# Reading a minibinder's interface with a winged helix-turn-helix domain

The surface this binder covers has a greasy helical face, rich in leucine and valine, beside a more polar stretch lined with lysines and arginines. It belongs to a winged helix-turn-helix domain-containing protein from Enterobacteriaceae. All structures and binding effects here are computed rather than measured, and they may be mistaken.

Target sequence: AKKKKKKPLELRELVVRVKNLLWRIDLARPTPQNASENCYMFSGYCLNVMNHTLEHNGEAIKLTRAEYELLLAFVTNPGKVLHRERLLRMLSARRVETPDLRTIDVLVRRLRHKITPELLVTQHGEGYFLASEVY

The starting binder, 84 residues long: QPNYDLSATSESYEEDGYEVFVVRIRPPISKSIFKANYNRLNSEVWEIMPGYLDFELDIKYDESTKTITFKFTILEEYDEDEDQ

Predicted structure:
């Protein structure tokens, strides 16, 4: 698809979707959680995969859904050069639509503005890698 | 789960060129119950949005009003064309 600014959800439809979600989730029955148990730690950051958040020195950093998915791909493959096509496949595995290859470059640029930019290294002609150990 | 008020208020507006959608719901739950379900709620909300949209999500609980606020900021410029 080309310029596919899909029609955004109507507000009323979004409300219905949120209500249906709450019907599926039993909010009255707490689920024990250990947030620190599900973090990837790298260079002073903590990426929490249970709630899709990023923190640095206790400060929250807002990520979009696509930025989160891209960062997750890097932290699960530290030091490994990930080609743009592989990154696209990893992001597309959770969605029906396949984004454009140029979308990866845009997302990397946006992520570099949100974390230490030197952590995401361009390997010219091949792709990108995370230059950090991950724990 | 029908034991709480699922009526909702909602609004939409533009912020810095992005569409913002806000949905507020007031289930009769405590802050501790909200916290215990936050991870599940946050991740499940991801699945209700169309896959082609990119967005920021903020889910907050106001203890004084017992209101959960879902704020979606739609990133139209991210998805606008990707070319160039």
């Amino acid at each position: 698809a080309k310029k596919k600014k899909k029609k955004p959800l109507e507000l009323r439809e979004l409300v219905v979707r949120v209500k249906n979600l709450l019907w599926r989730i039993d909010l009255a029955r707490p689920t024990p959680q250990n947030a620190s148990e599900n973090c990837y730690m790298f260079s002073g950051y903590c990426l929490n995969v249970m709630n899709h958040t990023l923190e640095h020195n206790g400060e929250a950093i807002k990520l979009t859904r696509a930025e989160y998915e891209l960062l997750l791909a890097f932290v699960t493959n530290p030091g490994k050069v990930l080609h743009r096509e592989r990154l696209l496949r990893m992001l597309s595995a959770r969605r029906v639509e396949t984004p454009d290859l140029r979308t990866i470059d845009v997302l990397v640029r946006r992520l570099r503005h949100k974390i230490t930019p030197e952590l995401l290294v361009t390997q010219h002609g091949e792709g990108y890698f995370l230059a950090s150990e991950v724990y | 789960q029908p034991n709480y008020d699922l009526s909702a208020t909602s609004e939409s507006y533009e912020e810095d060129g992005y569409e913002v959608f806000v949905v507020r719901i007031r289930p009769p739950i405590s802050k501790s119950i909200f916290k215990a379900n936050y991870n599940r709620l946050n991740s499940e909300v991801w699945e209700i949005m169309p896959g082609y949209l990119d967005f920021e999500l903020d889910i907050k609980y106001d203890e004084s009003t017992k209101t959960i606020t879902f704020k979606f900021t739609i990133l139209e410029e991210y998805d606008e064309d990707e070319d160039q």

Every mutation is in the binder. Each design is compared with the baseline, the best design up to that point.

## The helix and the third strand

Taken together, are serine 43 to glutamine in the helix and phenylalanine 55 to methionine in the third strand positive, negative or null for affinity?

Result: null, most likely, so the baseline stays. Ser43 only grazes target Met50 and His52, while the longer Gln43 packs against both and hydrogen-bonds to the Met50 backbone. Met55 keeps the backbone hydrogen bond with target Arg65 but loses the ring's packing there. Gain and loss may cancel.

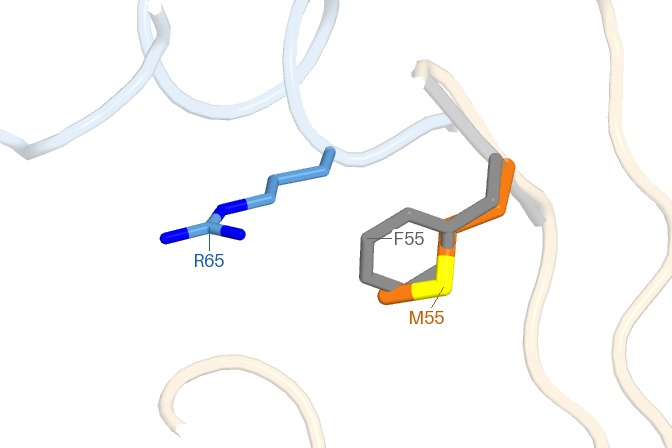
Phenylalanine 55 to methionine beside target Arg65, with the old side chain gray, the new one orange and the target's residues blue. Throughout, dashed lines are the polar contacts of just the one model drawn; the description keeps to bonds found in a majority of the models.

Does the leucine 57 to isoleucine variant, altered in the third strand, gain or lose affinity?

Result: neither; predicted affinity is about the same. Leu57 hardly reaches target Lys62, and Ile57 makes a backbone hydrogen bond to it. Binder Asn37 and Asn42 lose their bonds to the target backbone, and the near-identical side chain is not kept.

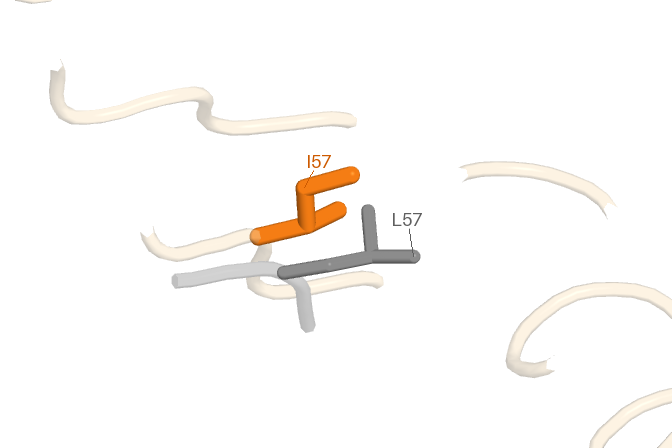
Leucine 57 to isoleucine, with no target residue near enough to draw.

Does leucine 41 to tryptophan, in the helix, sacrifice binding strength?

Result: no, modelled strength is preserved, and the baseline stands. Leu41 skims the greasy face, whereas the large ring settles against target Leu22 and Ile25. Binder Leu6 loses its hold on Leu22, so tryptophan may be replacing packing more than adding it.

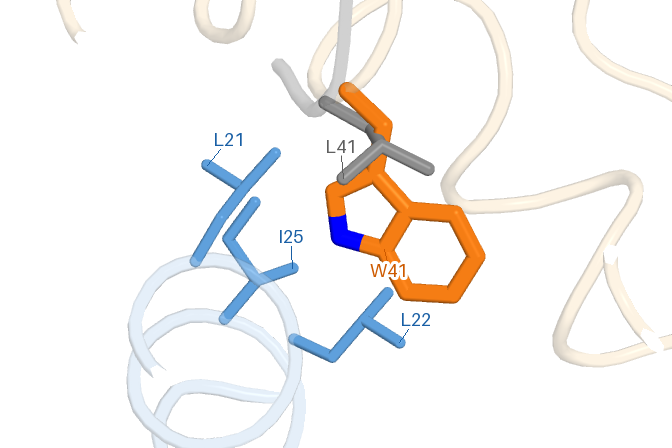
Leucine 41 to tryptophan among target Leu21, Leu22 and Ile25.

## The strands and the edges of the site

How would you rate serine 12 to glutamate in the first strand, combined with aspartate 54 to serine in the third?

Result: strongly negative, most likely, and the pair is dropped. No reliable bound structure emerges, so only the old contacts can be read. Ser12 merely brushes target Leu11. Asp54 hydrogen-bonds to target Thr64 and the backbone of Arg65 and Ala66, and forms a salt bridge with Arg110. Short, neutral serine could hardly do all that, making it the likelier cause, though neither mutation is tested alone.

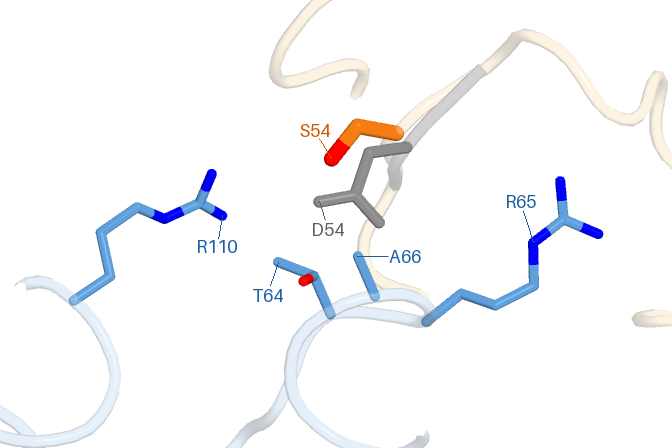
Aspartate 54 to serine, laid onto the earlier pose, with target Thr64, Arg65, Ala66 and Arg110.

Is affinity gained or lost with proline 50 to tryptophan, in the loop after the helix?

Result: the variant is predicted to lose affinity, so proline stays. Pro50 packs against target Leu9, and its backbone hydrogen-bonds to Arg65. Trp50 instead lies against target Arg65, Arg94 and Arg95. Aromatic rings often stack well on arginine, but this loop may need proline's compactness and stiffness more.

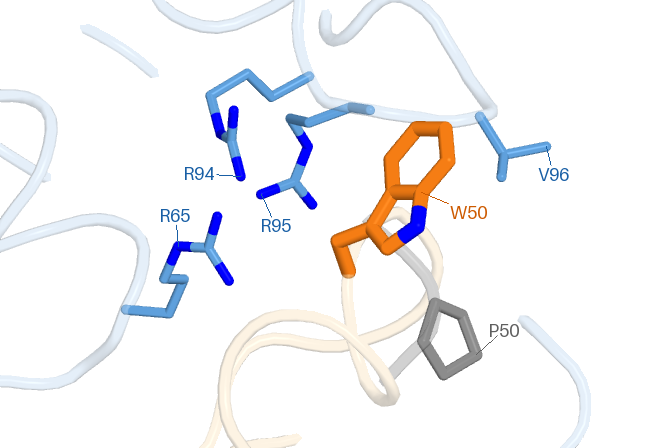
Proline 50 to tryptophan near target Arg65, Arg94, Arg95 and Val96, with the old binder laid onto the new pose.

Does glutamine 84 to tyrosine, at the tip of the binder's tail, cost any strength?

Result: no, computed strength holds level, and the baseline is unchanged. Neither residue makes lasting contact with the target, so the ring presumably has nothing to grip.

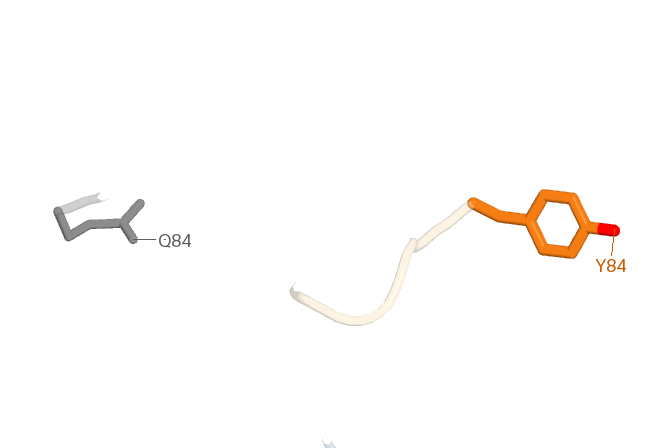
Glutamine 84 to tyrosine, with the old binder laid onto the new pose and no target residue close enough to show.

Is tyrosine 38 to arginine, in the helix, positive, negative or null?

Result: probably null, and it is not adopted. Tyr38 rests on target Asn51, while the flexible, charged Arg38 finds no steady partner. That packing appears dispensable.

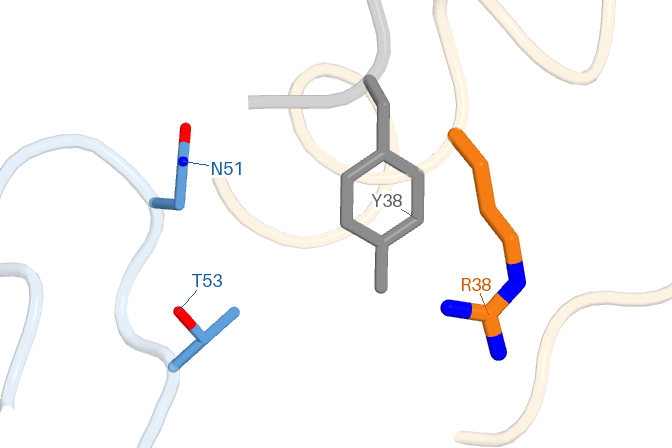
Tyrosine 38 to arginine beside target Asn51 and Thr53.

## The third and fourth strands

Does aspartate 58 to glutamate, in the third strand, gain or lose affinity?

Result: it gains predicted affinity and becomes the baseline. Both acids form a salt bridge with target Lys62, and glutamate's extra carbon may let the charges meet more comfortably. Elsewhere, binder Tyr78 picks up target Pro99, while Tyr52 lets go of Lys7 and Glu97. The contacts alone do not explain the gain.

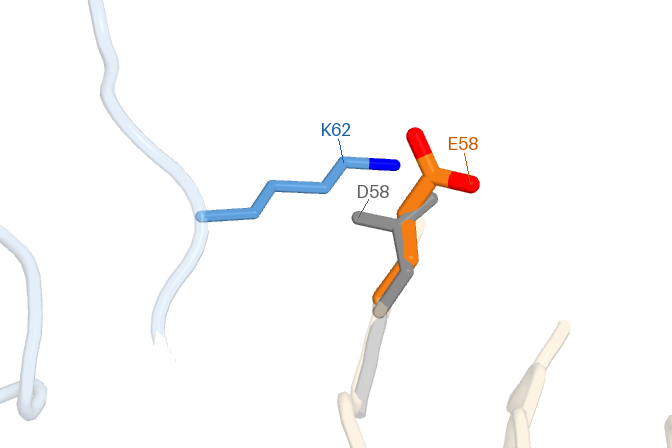
Aspartate 58 to glutamate next to target Lys62.

Is strength sacrificed by phenylalanine 21 to histidine in the second strand, together with glutamate 56 to tyrosine in the third?

Result: no, it is expected to stay about the same, and neither is kept. His21, though more polar, covers target Leu11 and Leu14 as Phe21 does. Tyr56 trades the salt bridge with target Lys114 for a hydrogen bond, and adds Leu63 to its packing on Lys62 and Thr64. Wider contact may offset the lost charge pairing.

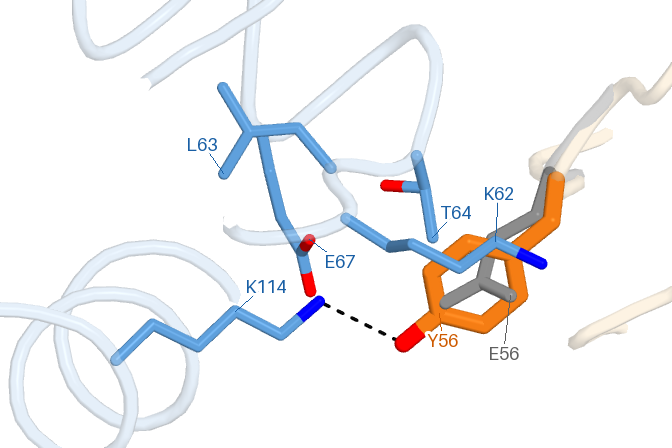
Glutamate 56 to tyrosine with target Lys62, Leu63, Thr64, Glu67 and Lys114.

What rating fits leucine 75 to alanine in the fourth strand, plus aspartate 79 to arginine in the tail?

Result: positive, most likely, and both enter the baseline. Leu75 packs on target Thr64, whereas little Ala75 only skirts Thr64 and Arg110. Position 79 has no stable contact before or after. Trimming leucine might ease crowding near this polar patch, but the contacts offer no clear cause, and neither mutation can claim the credit.

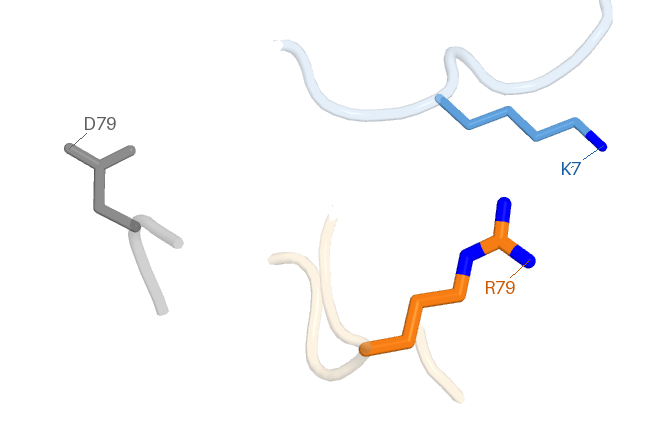
Aspartate 79 to arginine near target Lys7, with the old binder laid onto the new pose.

## The helix and the loops

Does the tryptophan 46 to tyrosine variant, altered in the helix, gain or lose affinity?

Result: it loses affinity in the prediction, so tryptophan stays. Trp46 spans target His52, Thr64, Arg65 and Tyr68. Tyr46 keeps His52 and Arg65, including the backbone hydrogen bond to Arg65, but no longer packs on Thr64 or Tyr68. The site seems to need the broader ring.

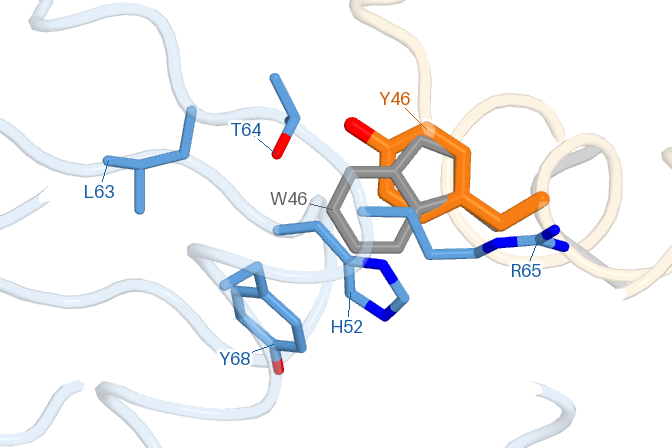
Tryptophan 46 to tyrosine amid target His52, Leu63, Thr64, Arg65 and Tyr68.

Do glycine 51 to glutamine, in the loop after the helix, and phenylalanine 55 to isoleucine, in the third strand, sacrifice strength?

Result: yes, predicted strength falls, and both are discarded. Gly51 makes a backbone-to-backbone hydrogen bond with target Glu97; Gln51 gives that up and leans on Arg95. Ile55 keeps its backbone bond with target Arg65 but loses the packing. Methionine loses the same packing in the first design without net harm, which hints that the loop misses glycine's freedom to bend, though the effects are not separated.

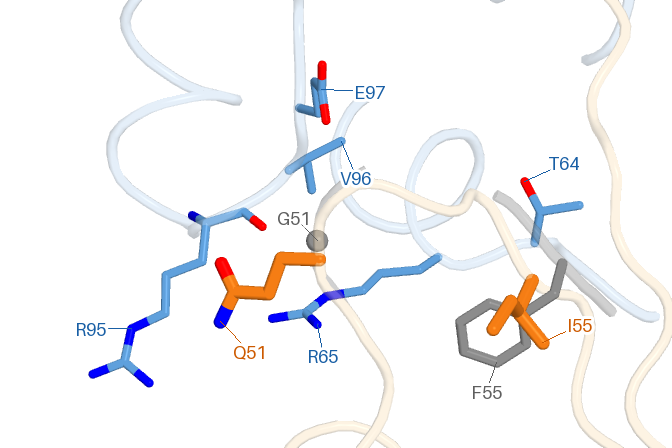
Glycine 51 to glutamine and phenylalanine 55 to isoleucine, with target Thr64, Arg65, Arg95, Val96 and Glu97.

Are asparagine 42 to tyrosine in the helix and methionine 49 to asparagine in the following loop positive, negative or null together?

Result: very negative, most likely, and the baseline holds. Tyr42 packs on target Asn51 and His52 but loses the hydrogen bond to the Asn51 backbone. Met49 packs on target Leu9 and bonds through its backbone to Arg65; Asn49 does neither, and binder Pro50 loses the same contacts. Putting a short polar group where a greasy one meets leucine plausibly unseats the loop, although Tyr42 may contribute.

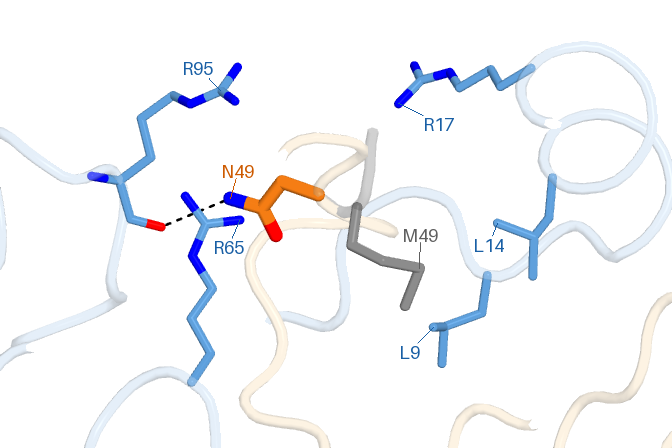
Methionine 49 to asparagine with target Leu9, Leu14, Arg17, Arg65 and Arg95.

Is affinity gained or lost with leucine 6 to alanine in the opening loop, plus aspartate 54 to asparagine in the third strand?

Result: much of the predicted affinity is lost, and the pair is set aside. Leu6 lies against target Lys19, Leu22 and Trp23, which Ala6 no longer holds. Asn54 preserves aspartate's hydrogen bonds and packing but, being neutral, loses the salt bridge to target Arg110. Either loss could matter, and both designs that remove this charge fare very poorly.

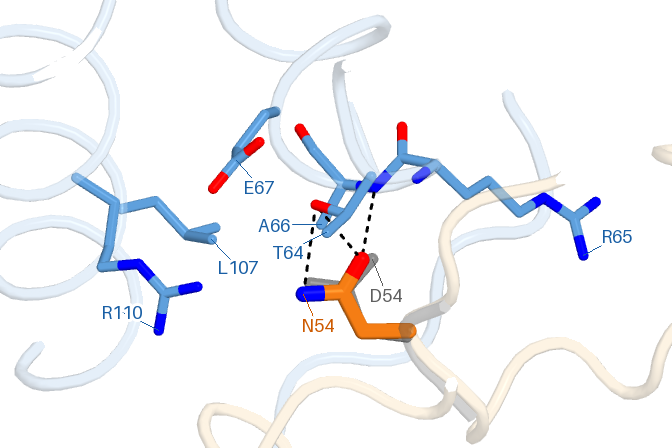
Aspartate 54 to asparagine with target Thr64, Arg65, Ala66, Glu67, Leu107 and Arg110.

## Toward the ends of the chain

Do glutamate 77 to tyrosine in the fourth strand and arginine 79 to glutamate in the tail give up binding strength?

Result: no, modelled strength improves, and this becomes the baseline. Glu77 packs on target Lys6; Tyr77 also covers Pro8 and hydrogen-bonds to the Leu9 backbone. Arg79 has no steady partner, while Glu79 hovers near the target's lysine-rich tail. Ring packing and a complementary charge could both help, though arginine 79 also arrives in an improved design, so charge there may count for little.

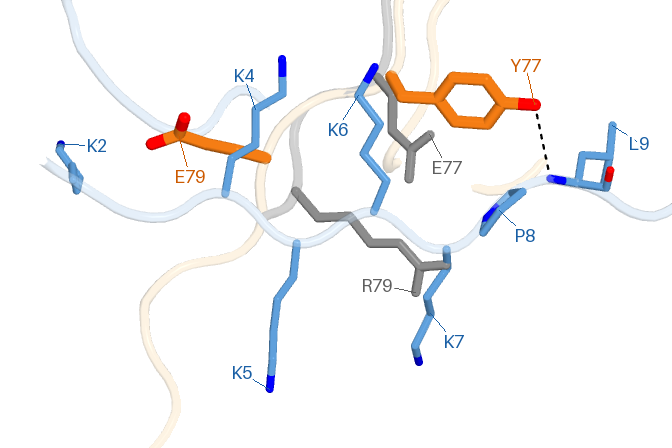
Arginine 79 to glutamate and glutamate 77 to tyrosine beside target Lys2, Lys4 to Lys7, Pro8 and Leu9.

How does glutamate 11 to glutamine, in the first strand, rate for affinity?

Result: null, most likely, leaving the baseline in place. Either side chain just grazes target Leu11, so the charge seems to have no role there.

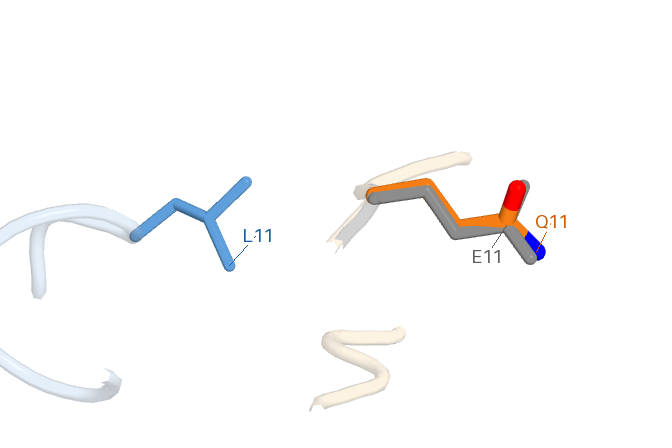
Glutamate 11 to glutamine near target Leu11.

Does the binder gain or lose affinity with tyrosine 4 to tryptophan in the opening loop and phenylalanine 55 to methionine in the third strand?

Result: it is predicted to lose heavily, and neither is kept. Tyr4 hydrogen-bonds to the backbone of target Leu27, whereas Trp4, lacking the hydroxyl, only brushes that region. Met55 now loses both the packing and the backbone bond with target Arg65. Methionine is tolerated in the first design, so Trp4 or the changed surroundings may be responsible.

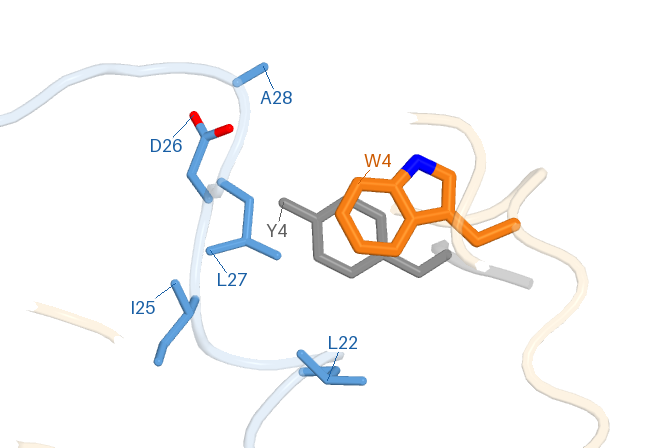
Tyrosine 4 to tryptophan with target Leu22, Ile25, Asp26, Leu27 and Ala28.

## The whole interface

The best design carries Glu58, Ala75, Tyr77 and Glu79. It is predicted to bind far better than the start, with a confidently modelled interface.

Its sequence: QPNYDLSATSESYEEDGYEVFVVRIRPPISKSIFKANYNRLNSEVWEIMPGYLDFELEIKYDESTKTITFKFTIAEYYEEDEDQ

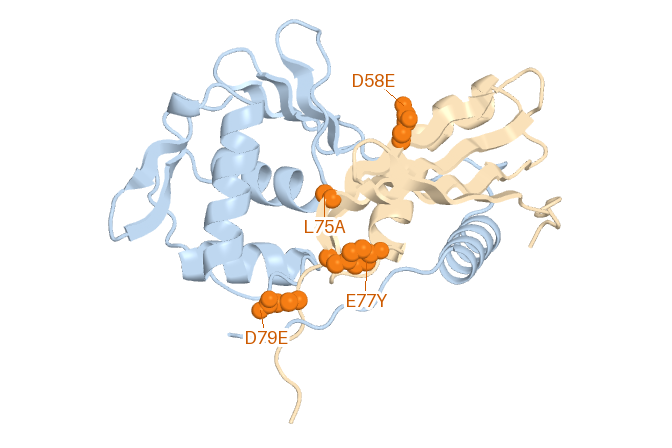
The final complex, with the target pale blue, the binder pale orange and the side chains that differ from the start as orange spheres.

The predictions favor nonpolar cover for the target's greasy face, from Leu11 to Trp23, supplied by binder Leu6, Phe21, Val23, Ile25, Ile48, Phe70 and Phe72. Around target Arg65 and Leu9, they favor a broad Trp46, a greasy Met49, compact Pro50 and Gly51, and Phe55 with its backbone paired to the target.

Along the basic stretch, they favor an acid at binder position 54, facing target Arg110. Glutamate is preferred to aspartate at 58, although its salt bridge is not a steady feature of the final model. Tyr77 against the target's tail and a small Ala75 are favored too, each only as part of a pair.

The predictions argue against shrinking Trp46 or enlarging Pro50. With less certainty, since these mutations come in pairs, they also disfavor neutralizing Asp54, shortening Leu6, making position 49 polar, and replacing Gly51 or Tyr4. Mutations at the fringe, such as binder positions 11, 38 and 84, make little predicted difference.